Designing a nanobody against a spirochete repeat protein

Let's begin with a tyrosine. It sits in a loop between helices, the only aromatic residue in a patch of charged, polar and aliphatic side chains. The patch belongs to our target, a tetratricopeptide repeat protein from Spirochaetales.

Here is the target sequence: MGDDSTIPKNGFTKTTRAPALTPQQKTALIRKGNEFFNNGKYEEAKRIFLTVKYSDGLIRIGDYYAKKNNALEAIRMYWVAPEPKRVSEMAEKIAGVIRIWMNESKEIQKE

And here is our starting nanobody: EVQLVESGGGVVQPGGSLRLSCVASRIGYIINEAAWYRQTPGNQRDWLATIFENGETDYADSVKGRFTVSRDNAKNTVYLQMNSLRPEDTALYYCRDSDNKYWGQGTLVTVSS

This is the structural model for those sequences.
């Protein structure tokens, strides 16, 4: 194949769509993402899991963020997984904190 | 609309073994990619293992070497073989259809002496 002599006839009109991942390619990426996760490379794992839409991996990333008290990022992961039960659980935790703040504000106003 | 049903939970002594099963409530429904989770009181459900459509498996470090996920395509059933059980394995165990995001109700495993 000559590099200069094989310019495609389709030029700039080539499709830019990426080829669909085969099941083997998807599985390999998921296993790489799990390897990153197990080695503490959570952002690298997250990128892979978002790319291949690996729901179980996104839940694991969400759980990591939840344990670090990063509720916003946890909810984002659970939302795209999707895992609506965990979204509801995080929302309940946030509501509990807000109610505590509201009660503290009422105590201050009494004085 | 599809409910997964786990079974095989129970009480076992430390060092013992249990085999959990997972089937779909709808006859003819195929579970292509499945995962097992467990949950202790006050905690989130933790991922344990996945079996992919192509039969490959992956495991959390906490259970690698002790737990084996498998499937029987003739019975459309996913299994979790749990060996060398420890008291910290006591939990509610869930099956999940990873492709369609269905959960089971869970089956309780208690490991106590």
């Amino acid at each position: 194949m000559g590099d200069d002599s094989t310019i495609p006839k389709n030029g700039f009109t080539k499709t830019t769509r990426a080829p669909a991942l085969t099941p083997q390619q998807k599985t390999a990426l998921i296993r790489k993402g799990n390897e990153f996760f197990n080695n503490g490379k959570y952002e690298e794992a997250k990128r892979i899991f978002l790319t291949v839409k690996y729901s179980d991996g996104l839940i694991r990333i969400g759980d990591y963020y939840a344990k670090k008290n990063n509720a916003l990022e946890a909810i984002r992961m659970y939302w795209v997984a999707p895992e609506p039960k965990r979204v509801s659980e995080m929302a309940e935790k946030i509501a509990g904190v807000i109610r505590i703040w509201m009660n503290e504000s009422k105590e201050i106003q009494k004085e | 609309e599809v409910q997964l049903v786990e079974s095989g939970g129970g009480v076992v002594q430390p060092g013992g073994s249990l085999r959990l099963s997972c089937v779909a409530s709808r006859i003819g429904y195929i579970i292509n990619e499945a995962a097992w989770y467990r949950q202790t009181p006050g905690n989130q459900r933790d991922w344990l293992a996945t079996i992919f459509e192509n039969g490959e498996t992956d495991y959390a470090d906490s259970v690698k070497g002790r737990f084996t996920v498998s499937r029987d395509n003739a019975k459309n059933t996913v299994y979790l073989q749990m060996n060398s059980l420890r008291p910290e394995d006591t939990a509610l165990y869930y099956c999940r259809d990873s492709d369609n995001k269905y959960w089971g109700q869970g089956t309780l495993v208690t490991v106590s002496s």

We number straight along each chain, without an antibody numbering scheme, and every mutation is in the nanobody. All the structures and effects you'll hear about are computed from predicted interfaces, and none is measured. We compare each variant with the baseline, meaning the best design so far.

We start with E33M+E56I, replacing glutamates in the binding loops CDR1 and CDR2. The starting design has no reliable pose, so we can't say what they touch. There is reason to expect that the pair makes binding stronger, and it becomes our baseline. Met33 now rests on the target's Ile30 and Tyr54, and Ile56 on its Arg31. Nonpolar side chains probably suit this surface, though we can't divide the credit between them.

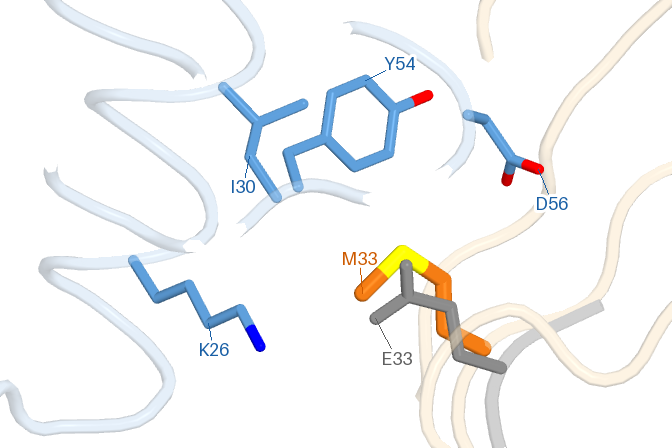
E33M near target Lys26, Ile30, Tyr54 and Asp56, with the old side chain gray, the new one orange and target residues blue. Here and below, any dashes link polar atoms that lie close in one sampled model; the text follows the consensus of the predictions, so the two can differ.

Now take D99N in CDR3, where the aspartate forms a salt bridge with the target's Lys26. Predicted binding holds steady, so we keep the baseline. The neutral asparagine finds no lasting partner, and Met33 leaves the target's Ile30, while the nanobody's Gln44 and Asp58 pick up packing. The bridge may be worth little, or those gains may offset it.

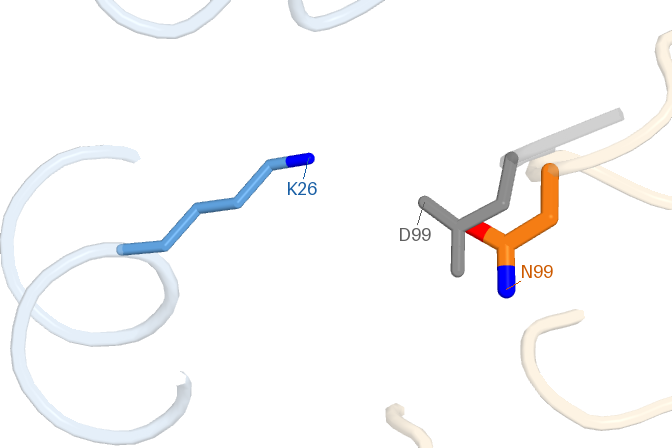
D99N beside target Lys26.

I30R changes a CDR1 isoleucine that has no consistent contact with the target. The modelled grip tightens, and we carry the mutation forward. The arginine makes no consistent contact either, although the nanobody's framework Trp47 now lies against the target's Asp56. Any effect seems indirect, and the contacts don't really explain it.

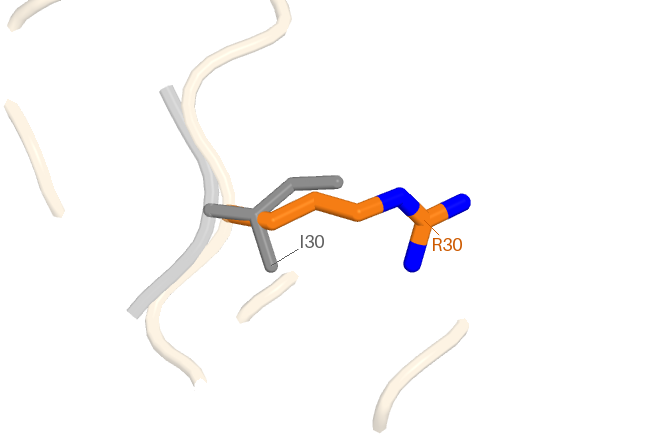
I30R, with no target residue near enough to draw.

With R96L we turn to a CDR3 arginine that hydrogen-bonds to the target's Ser55 and forms a salt bridge with its Asp56. We have reason to expect much weaker binding. The variant has no trustworthy pose at all. Leucine offers neither charge nor hydrogen-bond donors, which suggests that these polar links anchor the complex.

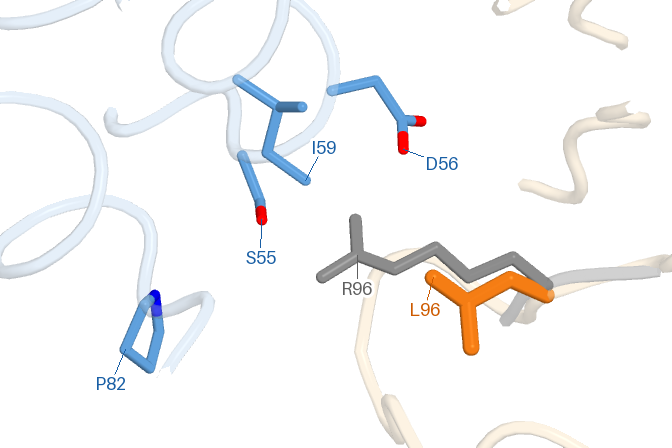
R96L laid onto the baseline pose, with target Ser55, Asp56, Ile59 and Pro82.

Over in CDR2, F52M replaces a ring lying against the target's Thr27 and Ile30. Computed binding deteriorates relative to the baseline. Methionine touches the same residues, so the contacts alone don't tell us why. Perhaps a flat, rigid ring fits this helix better than a flexible chain.

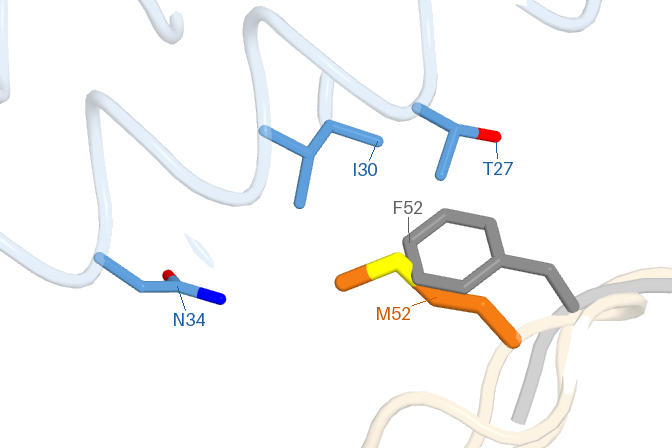
F52M with target Thr27, Ile30 and Asn34.

Nearby is I56V+T57I. The nanobody's Ile56 leans on the target's Thr27 and Arg31, and the backbone of Thr57 hydrogen-bonds to that arginine. The predicted grip neither tightens nor loosens, and the baseline stays. Valine keeps only Arg31, and Ile57 merely brushes it, but the nanobody's Asp58 gains a salt bridge there, possibly balancing the losses.

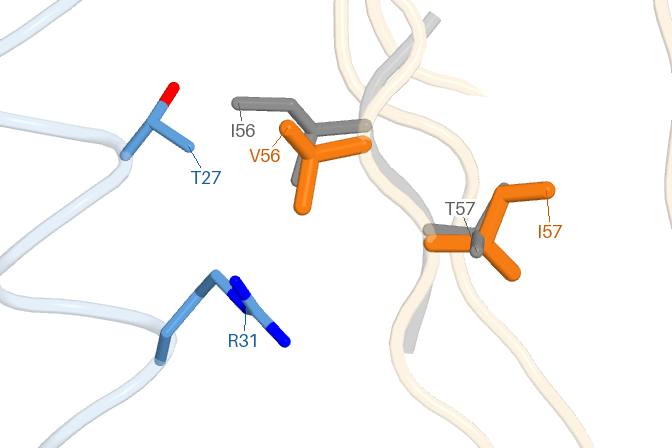
I56V+T57I with target Thr27 and Arg31.

Back in CDR3, K101G removes a lysine that presses against the target's Ser55 and Pro82. We can expect far stronger binding, and this is our new baseline. Glycine hardly reaches Pro82, but the whole pose shifts. The nanobody's Thr50 now meets the target's Tyr54 and hydrogen-bonds to its Asp56, and Phe52 reaches its Lys26. Meanwhile, Met33 leaves the target's Ile30, and framework Arg45 gives up a salt bridge to its Glu83. Plausibly, the lysine was keeping the nanobody from seating well.

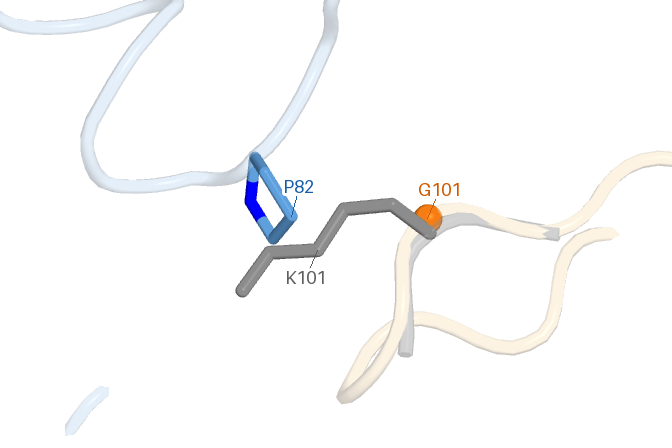
K101G beside target Pro82, with the old binder laid onto the new pose.

Consider A35Y+R96W. Ala35, in CDR1, grazes the target's Asp56, while Arg96 engages Ser55, Asp56 and now the backbone of Pro82. Predicted binding falls far below the baseline. No dependable pose emerges. Losing the arginine could be enough, as leucine showed, but crowding by the tyrosine may contribute.

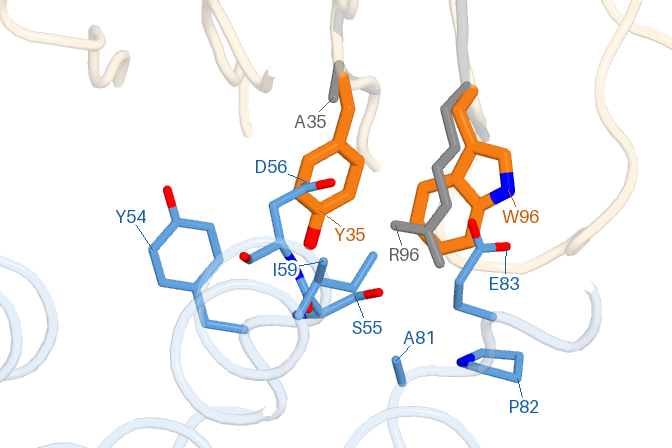
A35Y+R96W laid onto the baseline pose, with target Tyr54, Ser55, Asp56, Ile59 and Pro82 among the residues drawn.

I56E restores the original glutamate where isoleucine currently rests on the target's Thr27. The modelled grip loosens greatly. Glutamate still touches Thr27 and even forms a salt bridge with the target's Arg31. But the nanobody's Asp58 loses its hold on the target's Tyr54, and Phe52 slides from Lys26 to Thr27. The new bridge apparently can't repay that rearrangement, or the cost of partly burying a charge.

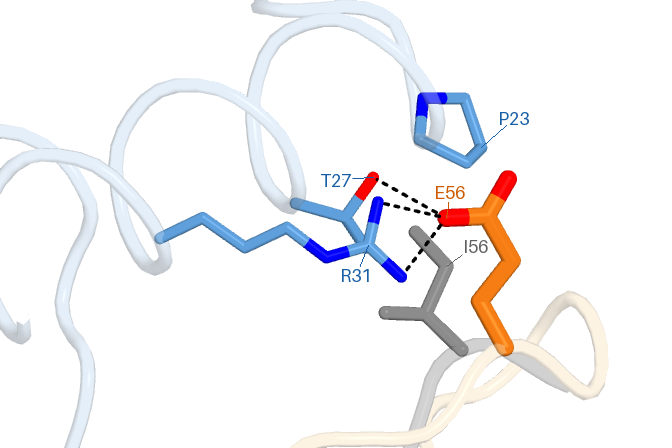
I56E with target Pro23, Thr27 and Arg31.

What about G101I, at the glycine that just skims the target's Pro82? There is reason to expect that it makes binding much weaker. Isoleucine does pack against the proline, but the pose moves. The Arg45 bridge to the target's Glu83 returns, while Thr50 and Phe52 stop packing on its Tyr54. With lysine and isoleucine both trailing glycine, this position probably needs space, or glycine's backbone freedom.

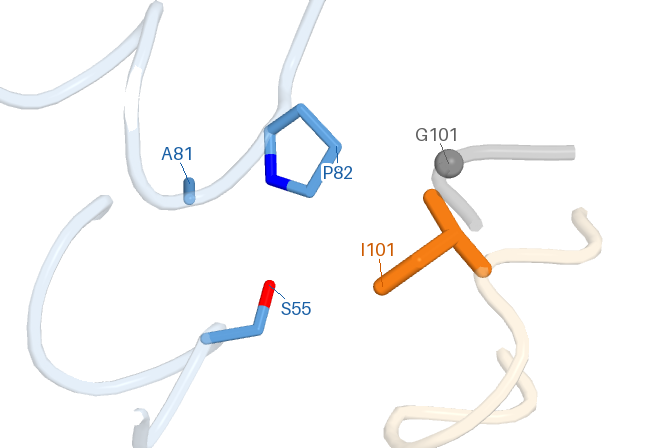
G101I with target Ser55, Ala81 and Pro82.

D58E+S98T adds a carbon to each of two side chains. Asp58, in CDR2, hydrogen-bonds to the target's Asn34 and Tyr54, packs on that tyrosine and pairs with its Arg60. Ser98, in CDR3, hydrogen-bonds to the target's Asp56 and, through backbone, to Ser55. Computed binding deteriorates sharply. The model can no longer place the nanobody with confidence. The chemistry is conserved, so geometry is the likely problem, at either position or both.

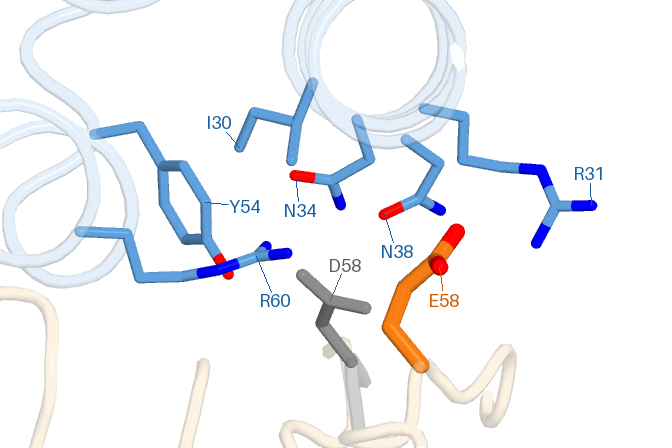
D58E among target Ile30, Arg31, Asn34, Asn38, Tyr54 and Arg60.

I31L+I56L swaps two isoleucines for their isomer. Ile31, in CDR1, has no stable contact, and Ile56 sits on the target's Thr27. The predicted grip is about the same, so we leave the baseline alone. Leu31 stays uninvolved, and Leu56 touches the target's Ile30 as well as Thr27. Position 56 seems to accept several aliphatic shapes.

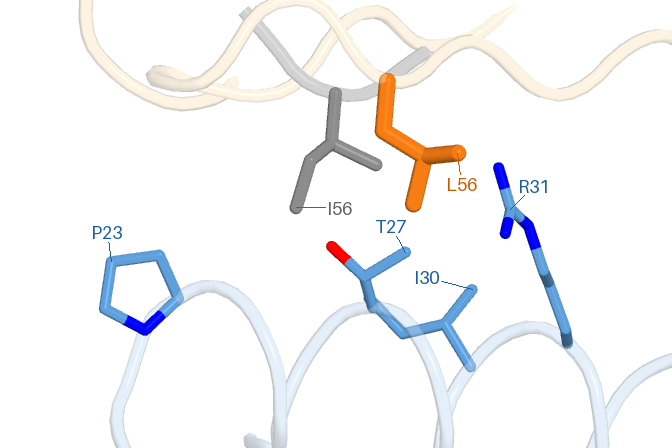
I56L with target Pro23, Thr27, Ile30 and Arg31.

D58Y changes only the aspartate that links the target's Asn34, Tyr54 and Arg60. We should expect binding to be far weaker. No convincing pose remains. Tyrosine can't supply the charge that pairs with Arg60, and its ring is probably too large for a network built around a short carboxylate.

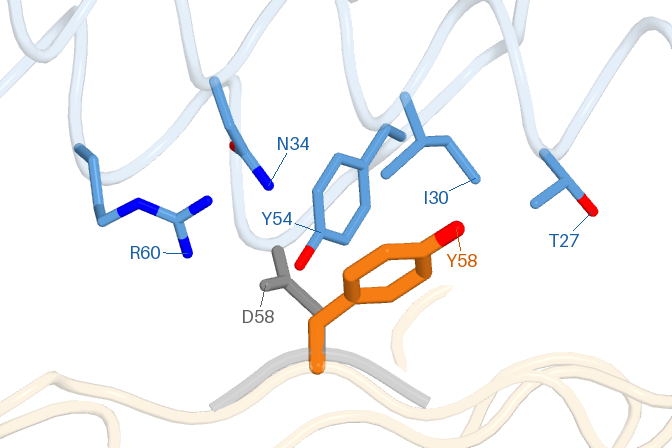
D58Y laid onto the baseline pose, with target Thr27, Ile30, Asn34, Tyr54 and Arg60.

In A35T+S98R, we alter the alanine at the edge of the target's Asp56 and the serine bonded to Ser55 and Asp56. Binding is predicted to drop steeply. Again the pose is unresolved. An arginine near an aspartate sounds attractive, but Arg96 already serves that partner, and there may be no room. We can't separate this from the threonine's effect.

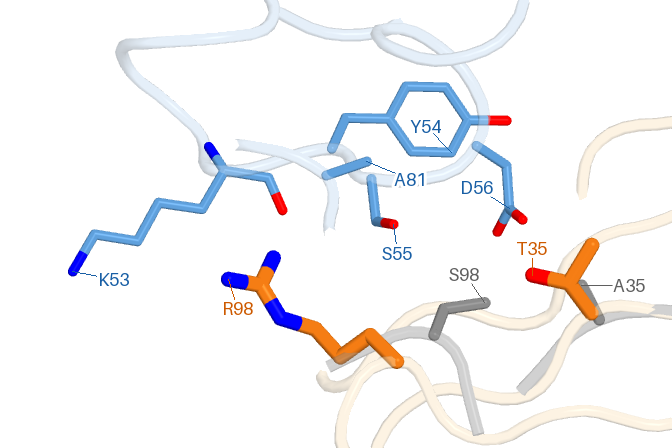
A35T+S98R laid onto the baseline pose, with target Lys53, Tyr54, Ser55, Asp56 and Ala81.

F52L replaces the ring that now spans the target's Lys26, Ile30 and Tyr54. The computed grip loosens. Leucine holds only Ile30, and new packing between Arg96 and the target's Ile59 doesn't make up the difference. Together with methionine, this suggests that hydrophobicity alone falls short of what the ring provides.

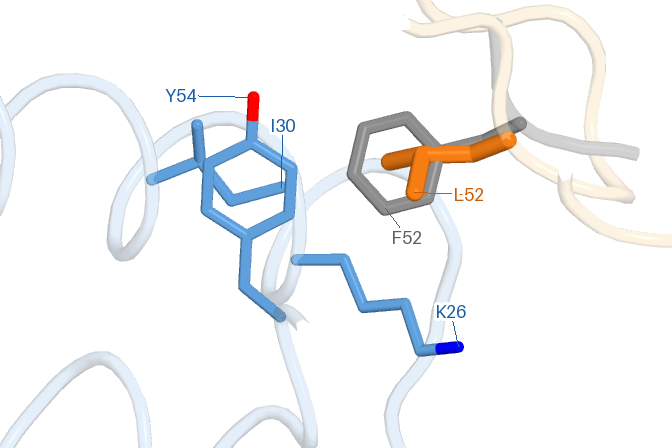
F52L with target Lys26, Ile30 and Tyr54.

N32P+I56E pairs a change at a CDR1 asparagine, which has no regular partner, with one at the isoleucine on the target's Thr27. There is reason to expect much weaker binding. Proline finds no partner either, and glutamate stays on Thr27, but the pose shifts, and Thr50 loses its packing on the target's Tyr54 and its bond to Asp56. Since I56E alone is predicted to be very costly, we learn little about the proline.

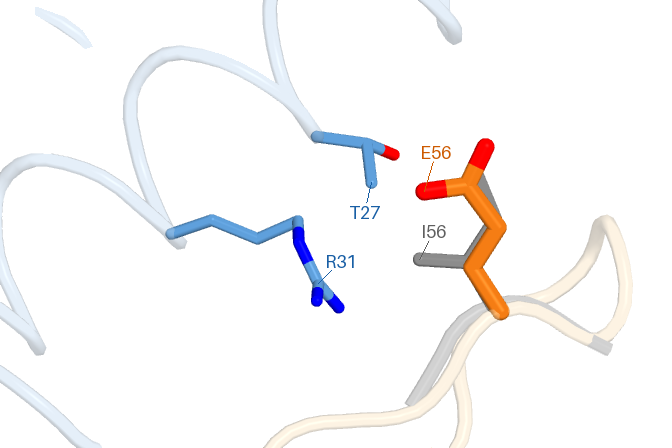
I56E with target Thr27 and Arg31, the old binder laid onto the new pose.

Our best design, then, carries I30R+E33M+E56I+K101G. It has a confidently modelled interface and is predicted to bind far better than the start.

Here is its sequence: EVQLVESGGGVVQPGGSLRLSCVASRIGYRINMAAWYRQTPGNQRDWLATIFENGITDYADSVKGRFTVSRDNAKNTVYLQMNSLRPEDTALYYCRDSDNGYWGQGTLVTVSS

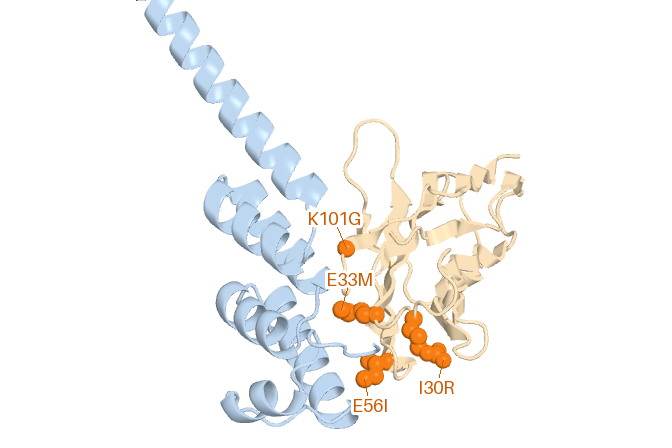
The final complex, with the target pale blue, the binder pale orange and the side chains that differ from the start as orange spheres.

So what does this target want? The predictions favor a precise polar fit around its Tyr54, Ser55 and Asp56. On the nanobody, that means arginine at 96 for Ser55 and Asp56, and aspartate at 58 for Asn34, Tyr54 and Arg60. Thr50, Ser98 and framework Tyr37 add hydrogen bonds to the target's Asp56, while Trp47 and Trp103 pack against its Arg60 and Glu83 respectively, though none of these is tested alone.

Along the helix bearing the target's Lys26, Thr27 and Ile30, the predictions favor phenylalanine at nanobody position 52 and an aliphatic side chain at 56. Opposite the target's Pro82, they favor glycine at 101. Arg30 and Met33 come along without steady contacts in the final model. Avoid glutamate at 56, bulk at 101 and replacements for Arg96 or Asp58, and be wary of enlarging Ala35 or Ser98. And judge any new salt bridge or packing contact by what it does to the fit around that tyrosine.